# Fitting a helical minibinder to 3-isopropylmalate dehydratase

This site on bacterial 3-isopropylmalate dehydratase posed a problem of mixed chemistry. Its helices and loops set hydrophobic side chains beside charges and amides, so a binder had to cover the greasy patches without stranding polar groups away from water or a partner.

The target sequence was: MALQSEGTAWIFGDDINTDLILPGAAFLLPVEEQVKHCFSANRPGWVDAMRPGDIVVAGENFGLGSARPIGNVFARLGIAGVVAASFNGLGLRNCVNYGVHVLPCPEANEIISDGERITVDWKAGLVRNLCRNGEASGKPLPQALLDIAEAGGVIPVLQAEGLLEDTHES

The starting minibinder, 66 residues long, was: SPSTPEGRRLYLRFLLKEAQPIFAYMVDYFKKMLELAPGNKEIRAQYDLYKEVLRKFDVLAVEYAQ

Folding the sequences together gives this model.
């Protein structure tokens, strides 16, 4: 139903790789502890400042690197989605597989400053800046990927197909 | 799940071609993490879960092949 999100935009740069999102040493920890290290290398303190519903806004080539489960970390933190100028395919699919929306949107950084309130319509591909009159249009994902993200990722999809039993929280 | 047969087929195609490979990669990733921390119960649980998830794609693949 809600293919729209509203949250605080957190601006990141180009080439945000999986090591910057989830440092390798943290990967050995339980997921509840992993989330505390999200972006700790390039934006220390961010996990204490962000709130559920917030949106990561990045530049070119977001999510390059390994298939490290960065989408799970974002989902556990309550990140609504990622708006980036472009995505590495592994990072994009990782986010979708855990129910984190993504929107390629080259001009988003031109209309958003760090800490501003924005809305994103993931289906329409529209980003609006609530702090001032700014809009940018991106390239929404194909409907099948939007459906996976909206369902909460692959595990909820398999549960809806009757292939996995409902789990507590992931 | 899409309501039309054509929509259902595209949906399954995306799951099998786009989502499944990421889970296969992550199974290998958790396997490597277990080599680094063989007694870690959380990593073991994630590895087992992802293997089970990956196996369930076999059921979807059968439907898709029809």
């Amino acid at each position: 139903m809600a293919l729209q999100s509203e949250g605080t935009a957190w601006i990141f740069g180009d080439d945000i790789n999986t090591d910057l999102i989830l440092p390798g040493a943290a990967f050995l920890l339980p997921v509840e502890e992993q989330v505390k290290h999200c972006f700790s290398a390039n934006r220390p303190g961010w996990v204490d400042a962000m709130r559920p519903g917030d949106i990561v806004v990045a530049g070119e080539n977001f999510g390059l690197g390994s298939a490290r489960p960065i989408g799970n970390v974002f989902a556990r933190l309550g990140i609504a989605g990622v708006v980036a100028a472009s995505f590495n395919g592994l990072g994009l699919r990782n986010c979708v597989n855990y129910g984190v929306h993504v929107l390629p949107c080259p001009e988003a950084n031109e209309i958003i400053s760090d800490g501003e309130r924005i809305t994103v319509d993931w289906k329409a591909g529209l980003v609006r800046n609530l702090c001032r009159n700014g809009e940018a249009s991106g390239k929404p994902l194909p409907q099948a990927l939007l459906d996976i993200a909206e369902a909460g990722g692959v595990i909820p999809v398999l549960q809806a197909e009757g292939l996995l039993e409902d789990t507590h929280e992931s | 799940s899409p309501s039309t047969p054509e929509g259902r087929r595209l949906y399954l195609r995306f799951l099998l071609k786009e989502a499944q490979p990421i889970f296969a990669y992550m199974v290998d990733y958790f396997k490597k993490m277990l080599e680094l921390a063989p007694g870690n119960k959380e990593i073991r649980a994630q590895y087992d879960l992802y293997k089970e998830v990956l196996r369930k794609f076999d059921v979807l693949a059968v439907e898709y092949a029809q």

All structures and binding outcomes here were predicted by computer, not measured. Each variant was made from, and compared with, the current lead, meaning the best design up to that point.

## 1. F57A and L60V

Together, F57A and L60V were predicted to be a roughly neutral change. Binder Phe57 had rested against target Val154, whereas alanine found no consistent partner, and valine at 60 kept the leucine's contact with target Leu163. The binder also shifted, bringing its Tyr25 against target Phe27 and Arg68, which may have offset the lost ring. The starting design remained the current lead.

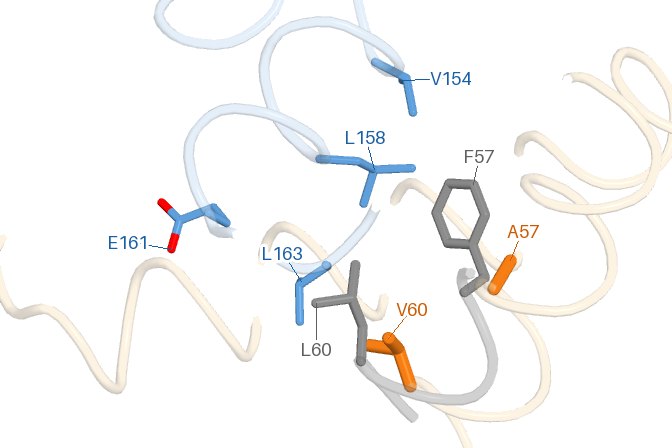
F57A and L60V near target Val154, Leu158 and Leu163, with old side chains in gray, new ones in orange and target residues in blue. These views use one predicted model apiece and draw its polar contacts as dashes; the description keeps to bonds found in a majority of the models.

## 2. Y29M

Within the binder, Y29M greatly increased predicted affinity. The tyrosine had lain against target Phe27, Arg68 and Pro69, while methionine followed the loop formed by Ala67, Arg68 and Pro69. A slim, flexible side chain plausibly suited that loop better than a rigid ring.

The binder also settled into a new position. Its Tyr50 lost a hydrogen bond to target Tyr98, but its Arg8 gained one to the backbone of target Glu161, and its Tyr11 another to target Asp147. The benefit may therefore have been spread along the interface. This variant became the current lead.

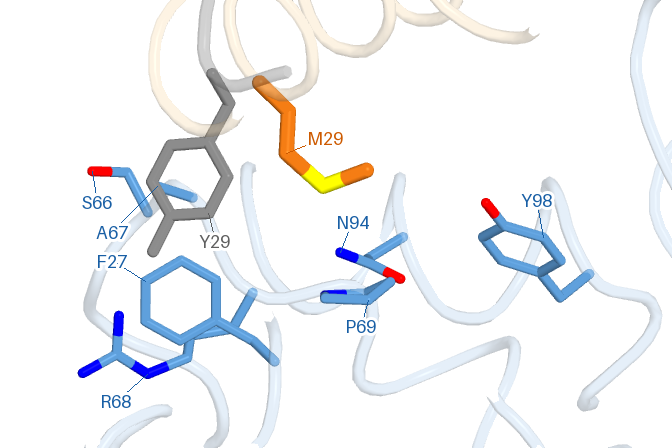
Y29M beside target Phe27, Ala67, Arg68 and Pro69.

## 3. Y25D

Y25D strongly destabilized the modelled complex. In the current lead, binder Tyr25 covered target Leu90, Arg93 and Asn94 and hydrogen-bonded to Asn94. The short aspartate only grazed target Ala67 and Leu90, and the binder moved, losing the bond from its Arg8 to the target Glu161 backbone. In this pose, the change apparently traded a well-seated ring for a charge with no partner. It was not kept.

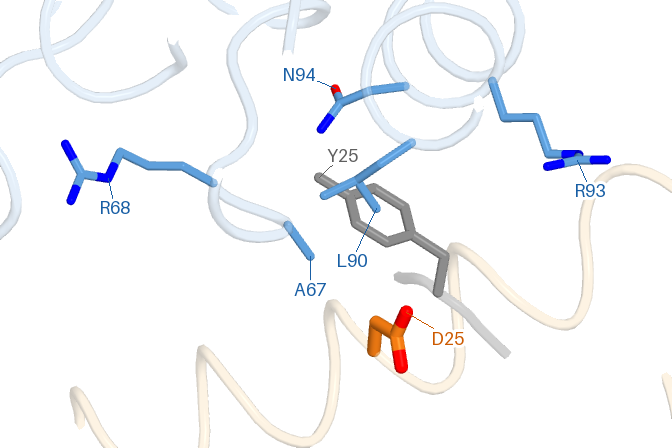
Y25D among target Ala67, Leu90, Arg93 and Asn94.

## 4. M26Y and I43S

With M26Y and I43S, the predicted interaction was much weakened. Binder Met26 had lain against target Asn97 and Tyr98. Tyrosine kept Tyr98, reached target Ala67 and Pro69 and hydrogen-bonded to Asn94, but the pose shifted and binder Tyr11 lost its bond to target Asp147. Binder position 43 only brushed target Leu28 before and after. The bulkier ring seemed the likelier cause, although the changes were not tested separately. Both were dropped.

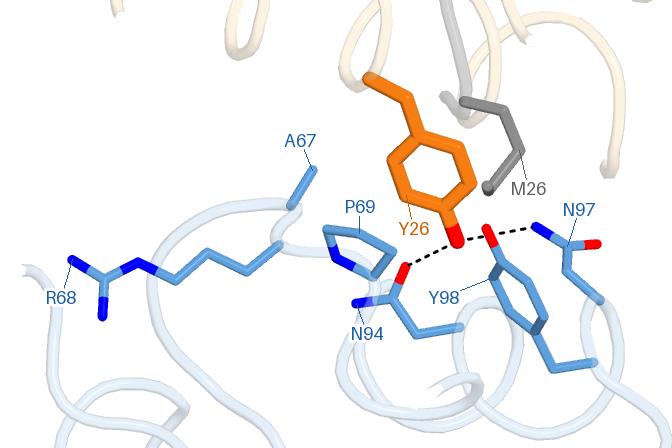
M26Y with target Ala67, Pro69, Asn94, Asn97 and Tyr98.

## 5. R8N

All told, the R8N variant was predicted to bind far more weakly. Binder Arg8 had held target Glu161 through a salt bridge and a backbone hydrogen bond, while the shorter, neutral asparagine scarcely reached it. Farther along the helix, binder Ile22 also lost target Ile148, and binder Met26 lost Asn97, so the cost may not have come from the salt bridge alone. The current lead kept its arginine.

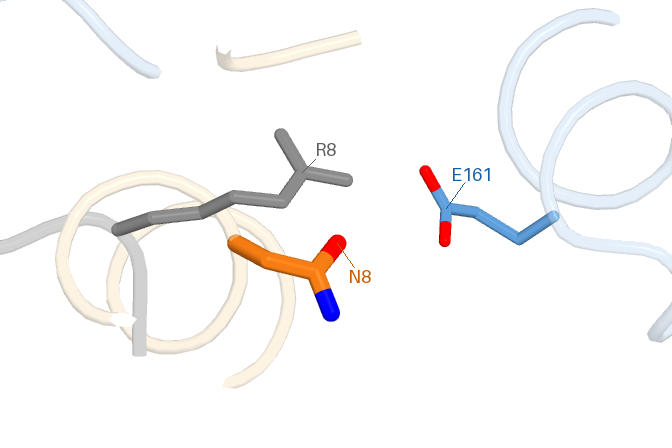
R8N near target Glu161, with the old binder laid onto the new pose.

## 6. M33K

M33K in the binder sharply weakened computed binding. Methionine had nestled against target Phe27 and Pro69. Lysine instead met target Leu28 and hydrogen-bonded to the backbone of target Leu29, and the binder shifted, parting its Leu15 from target Val157. A charged tip probably suited the original nonpolar patch poorly, and the new hydrogen bond did not appear to compensate. Methionine stayed.

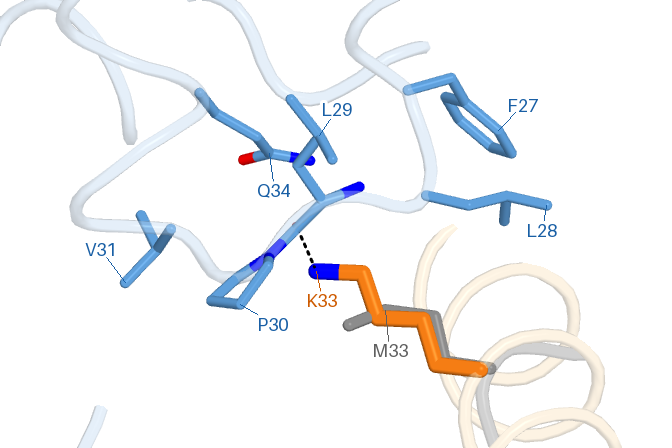
M33K near target Phe27, Leu28 and Leu29, with the old binder superimposed on the new pose.

## 7. F23L

F23L was predicted to give a better binder. Phenylalanine had contacted target Val154, Ile155 and Leu158, whereas leucine touched only Val154. The contacts alone did not explain the gain, though a smaller hydrophobe may have fitted more comfortably against this target helix. The change joined Y29M in the current lead.

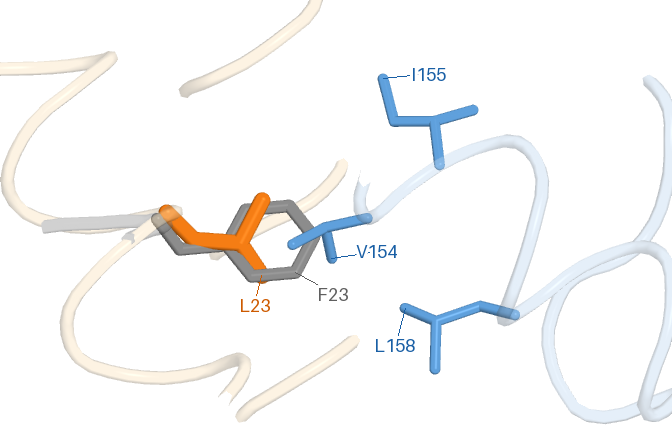
F23L facing target Val154, Ile155 and Leu158.

## 8. A19S and I22K

The paired A19S and I22K changes greatly decreased predicted affinity. Binder Ala19 had sat against target Val154, and binder Ile22 had fitted among target Arg93, Asn97, Ile148 and Val154. The variant could not be placed reliably on the target, so its contacts were unknown. Burying a hydroxyl, or a positive charge beside Arg93, could have been costly, but neither change was isolated. Neither was kept.

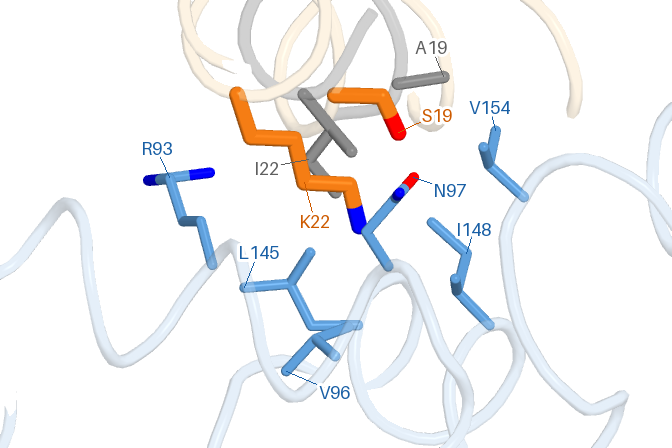
A19S and I22K with target Arg93, Asn97, Ile148 and Val154.

## 9. E18K

E18K left the modelled complex about as stable as before. Binder Glu18 had leaned on target Ala144 and Leu145, and lysine did the same while also reaching Pro142. These nonpolar neighbours presumably used the carbon stem of either side chain and cared little about its charge. The current lead was unchanged.

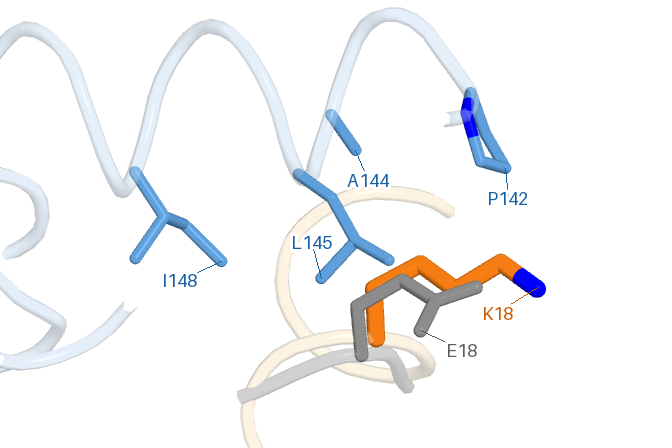
E18K beside target Pro142, Ala144 and Leu145.

## 10. L36A

In the L36A variant, the predicted interaction was essentially preserved. Binder Leu36 had touched target Phe27 and Leu28, and alanine retained only Phe27. Binder Ile43 also lost Leu28, suggesting that covering this target leucine contributed little. The change was not carried forward.

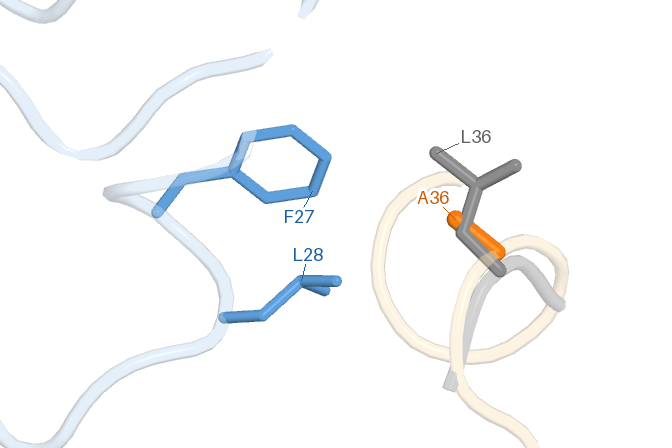
L36A next to target Phe27 and Leu28.

## 11. F14E

Overall, the F14E variant was expected to bind much like the current lead. Phenylalanine and glutamate both merely skimmed target Ala144, which probably explained why such different chemistry made so little difference. The binder kept Phe14.

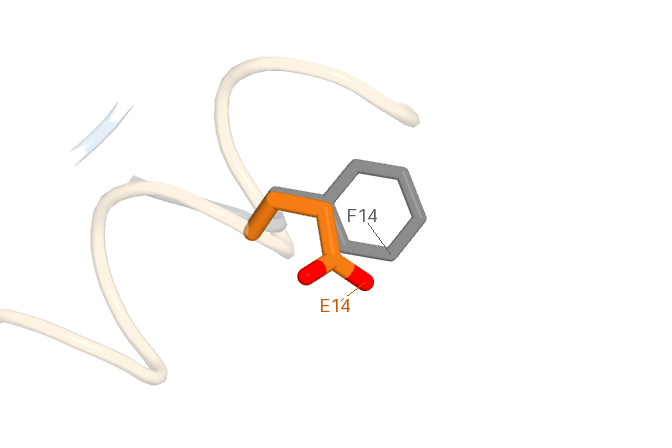
F14E on the binder, with no target residue close enough to be drawn.

## 12. Y25D and F57V

Combining Y25D with F57V strengthened predicted binding. Binder position 25 gave up the tyrosine's hydrogen bond to target Asn94, but this time aspartate stayed against target Leu90 and formed a salt bridge with Arg93. On the binder's second helix, Phe57 had pressed on target Leu158, which valine hardly reached.

Y25D had fared very badly in variant 3, where that salt bridge was absent. The smaller side chains now at binder positions 23 and 57 may have let the aspartate find its partner, but no variant separated these effects. Both changes entered the current lead.

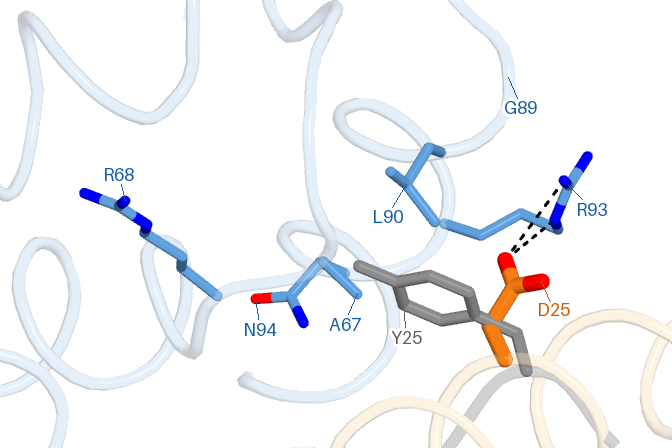
Y25D with target Leu90, Arg93 and Asn94.

## 13. L15V and L36I

L15V with L36I came out as probably neutral for predicted binding. Binder Leu15 had nestled among target Ala144, Ile148, Val157 and Leu158, all of which valine touched only lightly. Isoleucine at 36 kept target Phe27 but lost Leu28, which binder Ala37 picked up. The contacts did not make clear why the looser fit at 15 was tolerated. Neither change was adopted.

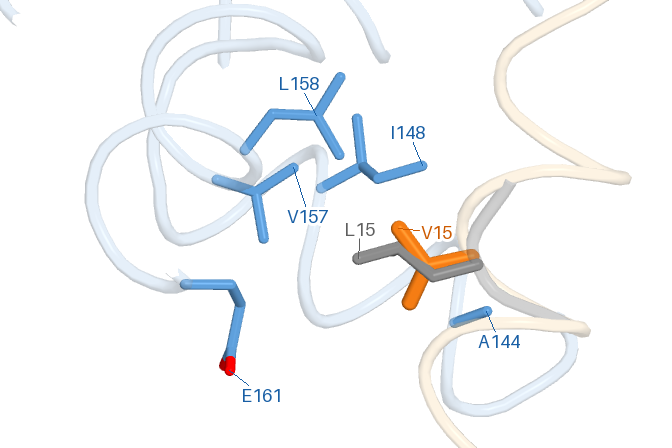
L15V among target Ala144, Ile148, Val157 and Leu158.

## 14. P21V

The P21V change did not appreciably alter predicted affinity. Proline and valine both lay against target Arg93. Replacing a proline can restore a backbone hydrogen bond within a helix, but no advantage showed here, and the current lead retained Pro21.

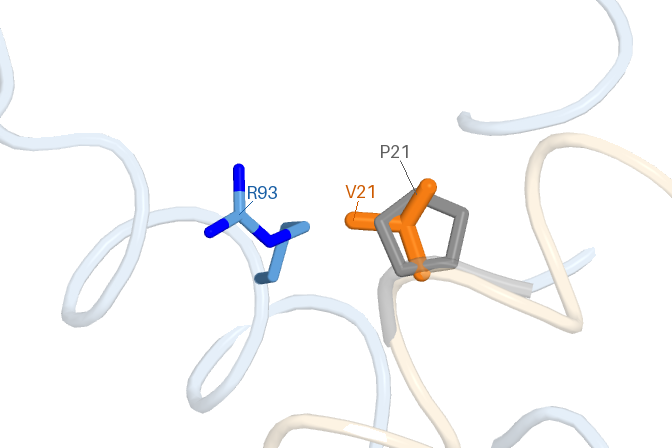
P21V beside target Arg93.

## 15. R8E

R8E left the computed stability of the complex about the same. The arginine's salt bridge and backbone hydrogen bond to target Glu161 gave way to a glutamate near that like charge. Meanwhile, target Leu163 lost binder Leu12 and gained binder Leu60.

The contacts did not explain this tolerance. R8N had been very costly in an earlier lead, so the intervening changes may have mattered, but the salt bridge could not be called essential. Arg8 was retained.

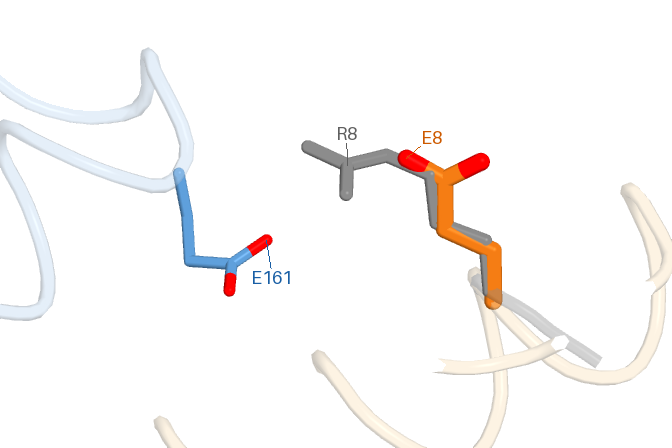
R8E close to target Glu161.

## 16. L12H

With L12H, the modelled interaction held at about the same strength. Histidine kept the leucine's contacts with target Glu161 and Leu163 and added a hydrogen bond to Glu161. That bond may only have repaid the cost of taking polar groups out of water. The current lead stood.

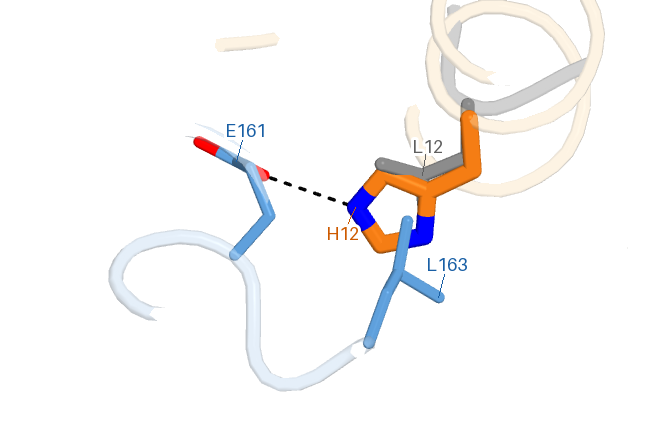
L12H against target Glu161 and Leu163.

## 17. K56I

On balance, the K56I variant was predicted to bind about as well as the current lead. Lysine and isoleucine both rested on target Leu164, suggesting that this contact used hydrocarbon surface and had no need of the charge. The binder kept its lysine.

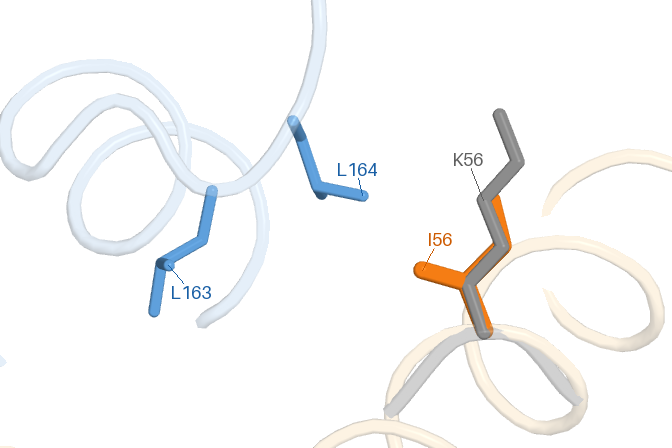
K56I near target Leu163 and Leu164.

## 18. L16F and E18K

L16F and E18K together left predicted binding much as it was. Binder Leu16 had only brushed target Leu158 and Leu163, and phenylalanine met them more fully. Lysine at 18 again added target Pro142 to the contacts with Ala144 and Leu145. The extra coverage brought no clear benefit, and neither change was kept.

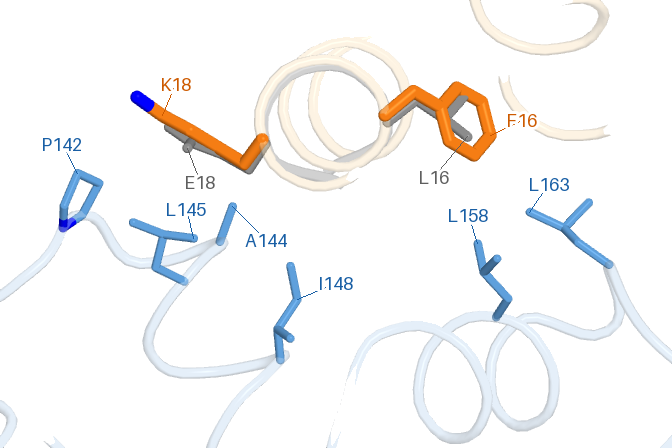
L16F and E18K with target Pro142, Ala144, Leu145, Leu158 and Leu163.

## The best design and what the target favored

The best design was variant 12, carrying F23L, Y25D, Y29M and F57V. It was predicted to bind far better than the start, with a confidently modelled interface.

Its sequence was: SPSTPEGRRLYLRFLLKEAQPILADMVDMFKKMLELAPGNKEIRAQYDLYKEVLRKVDVLAVEYAQ

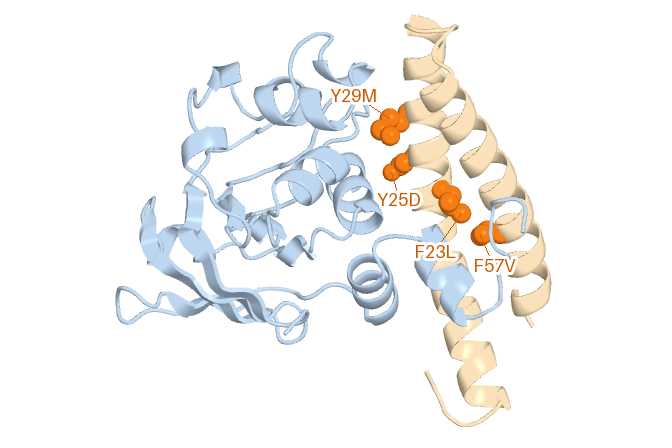
The whole final complex, with the target in pale blue, the binder in pale orange and side chains that differ from the start as orange spheres.

The predictions favored a first helix that carried most of the interface on nonpolar side chains of modest size. Methionine at binder position 29 suited the target loop from Ala67 to Pro69, and leucine at 23 suited target Val154, each outperforming an aromatic ring. Alongside them, binder Ala19 and Ile22 met target Val154, binder Met26 covered target Asn97 and Tyr98, and binder Met33 covered target Phe27 and Pro69. The second helix added Leu49, Tyr50 and Val53 against target Ile155.

Polar preferences depended on context. Aspartate at binder position 25 was favored only where it paired with target Arg93, in a binder that also had Leu23 and Val57. Arginine at 8 was a reasonable partner for target Glu161: asparagine fared badly in one lead, although glutamate was tolerated in another. Binder positions 12, 14, 15, 16, 18, 21, 36, 56 and 60 accepted the replacements tried without a clear gain.

The predictions argued against lysine at binder position 33, serine at 19 combined with lysine at 22, and tyrosine at 26 combined with serine at 43. Overall, they favored keeping the binder's hydrophobic face free of extra bulk and unpaired charge.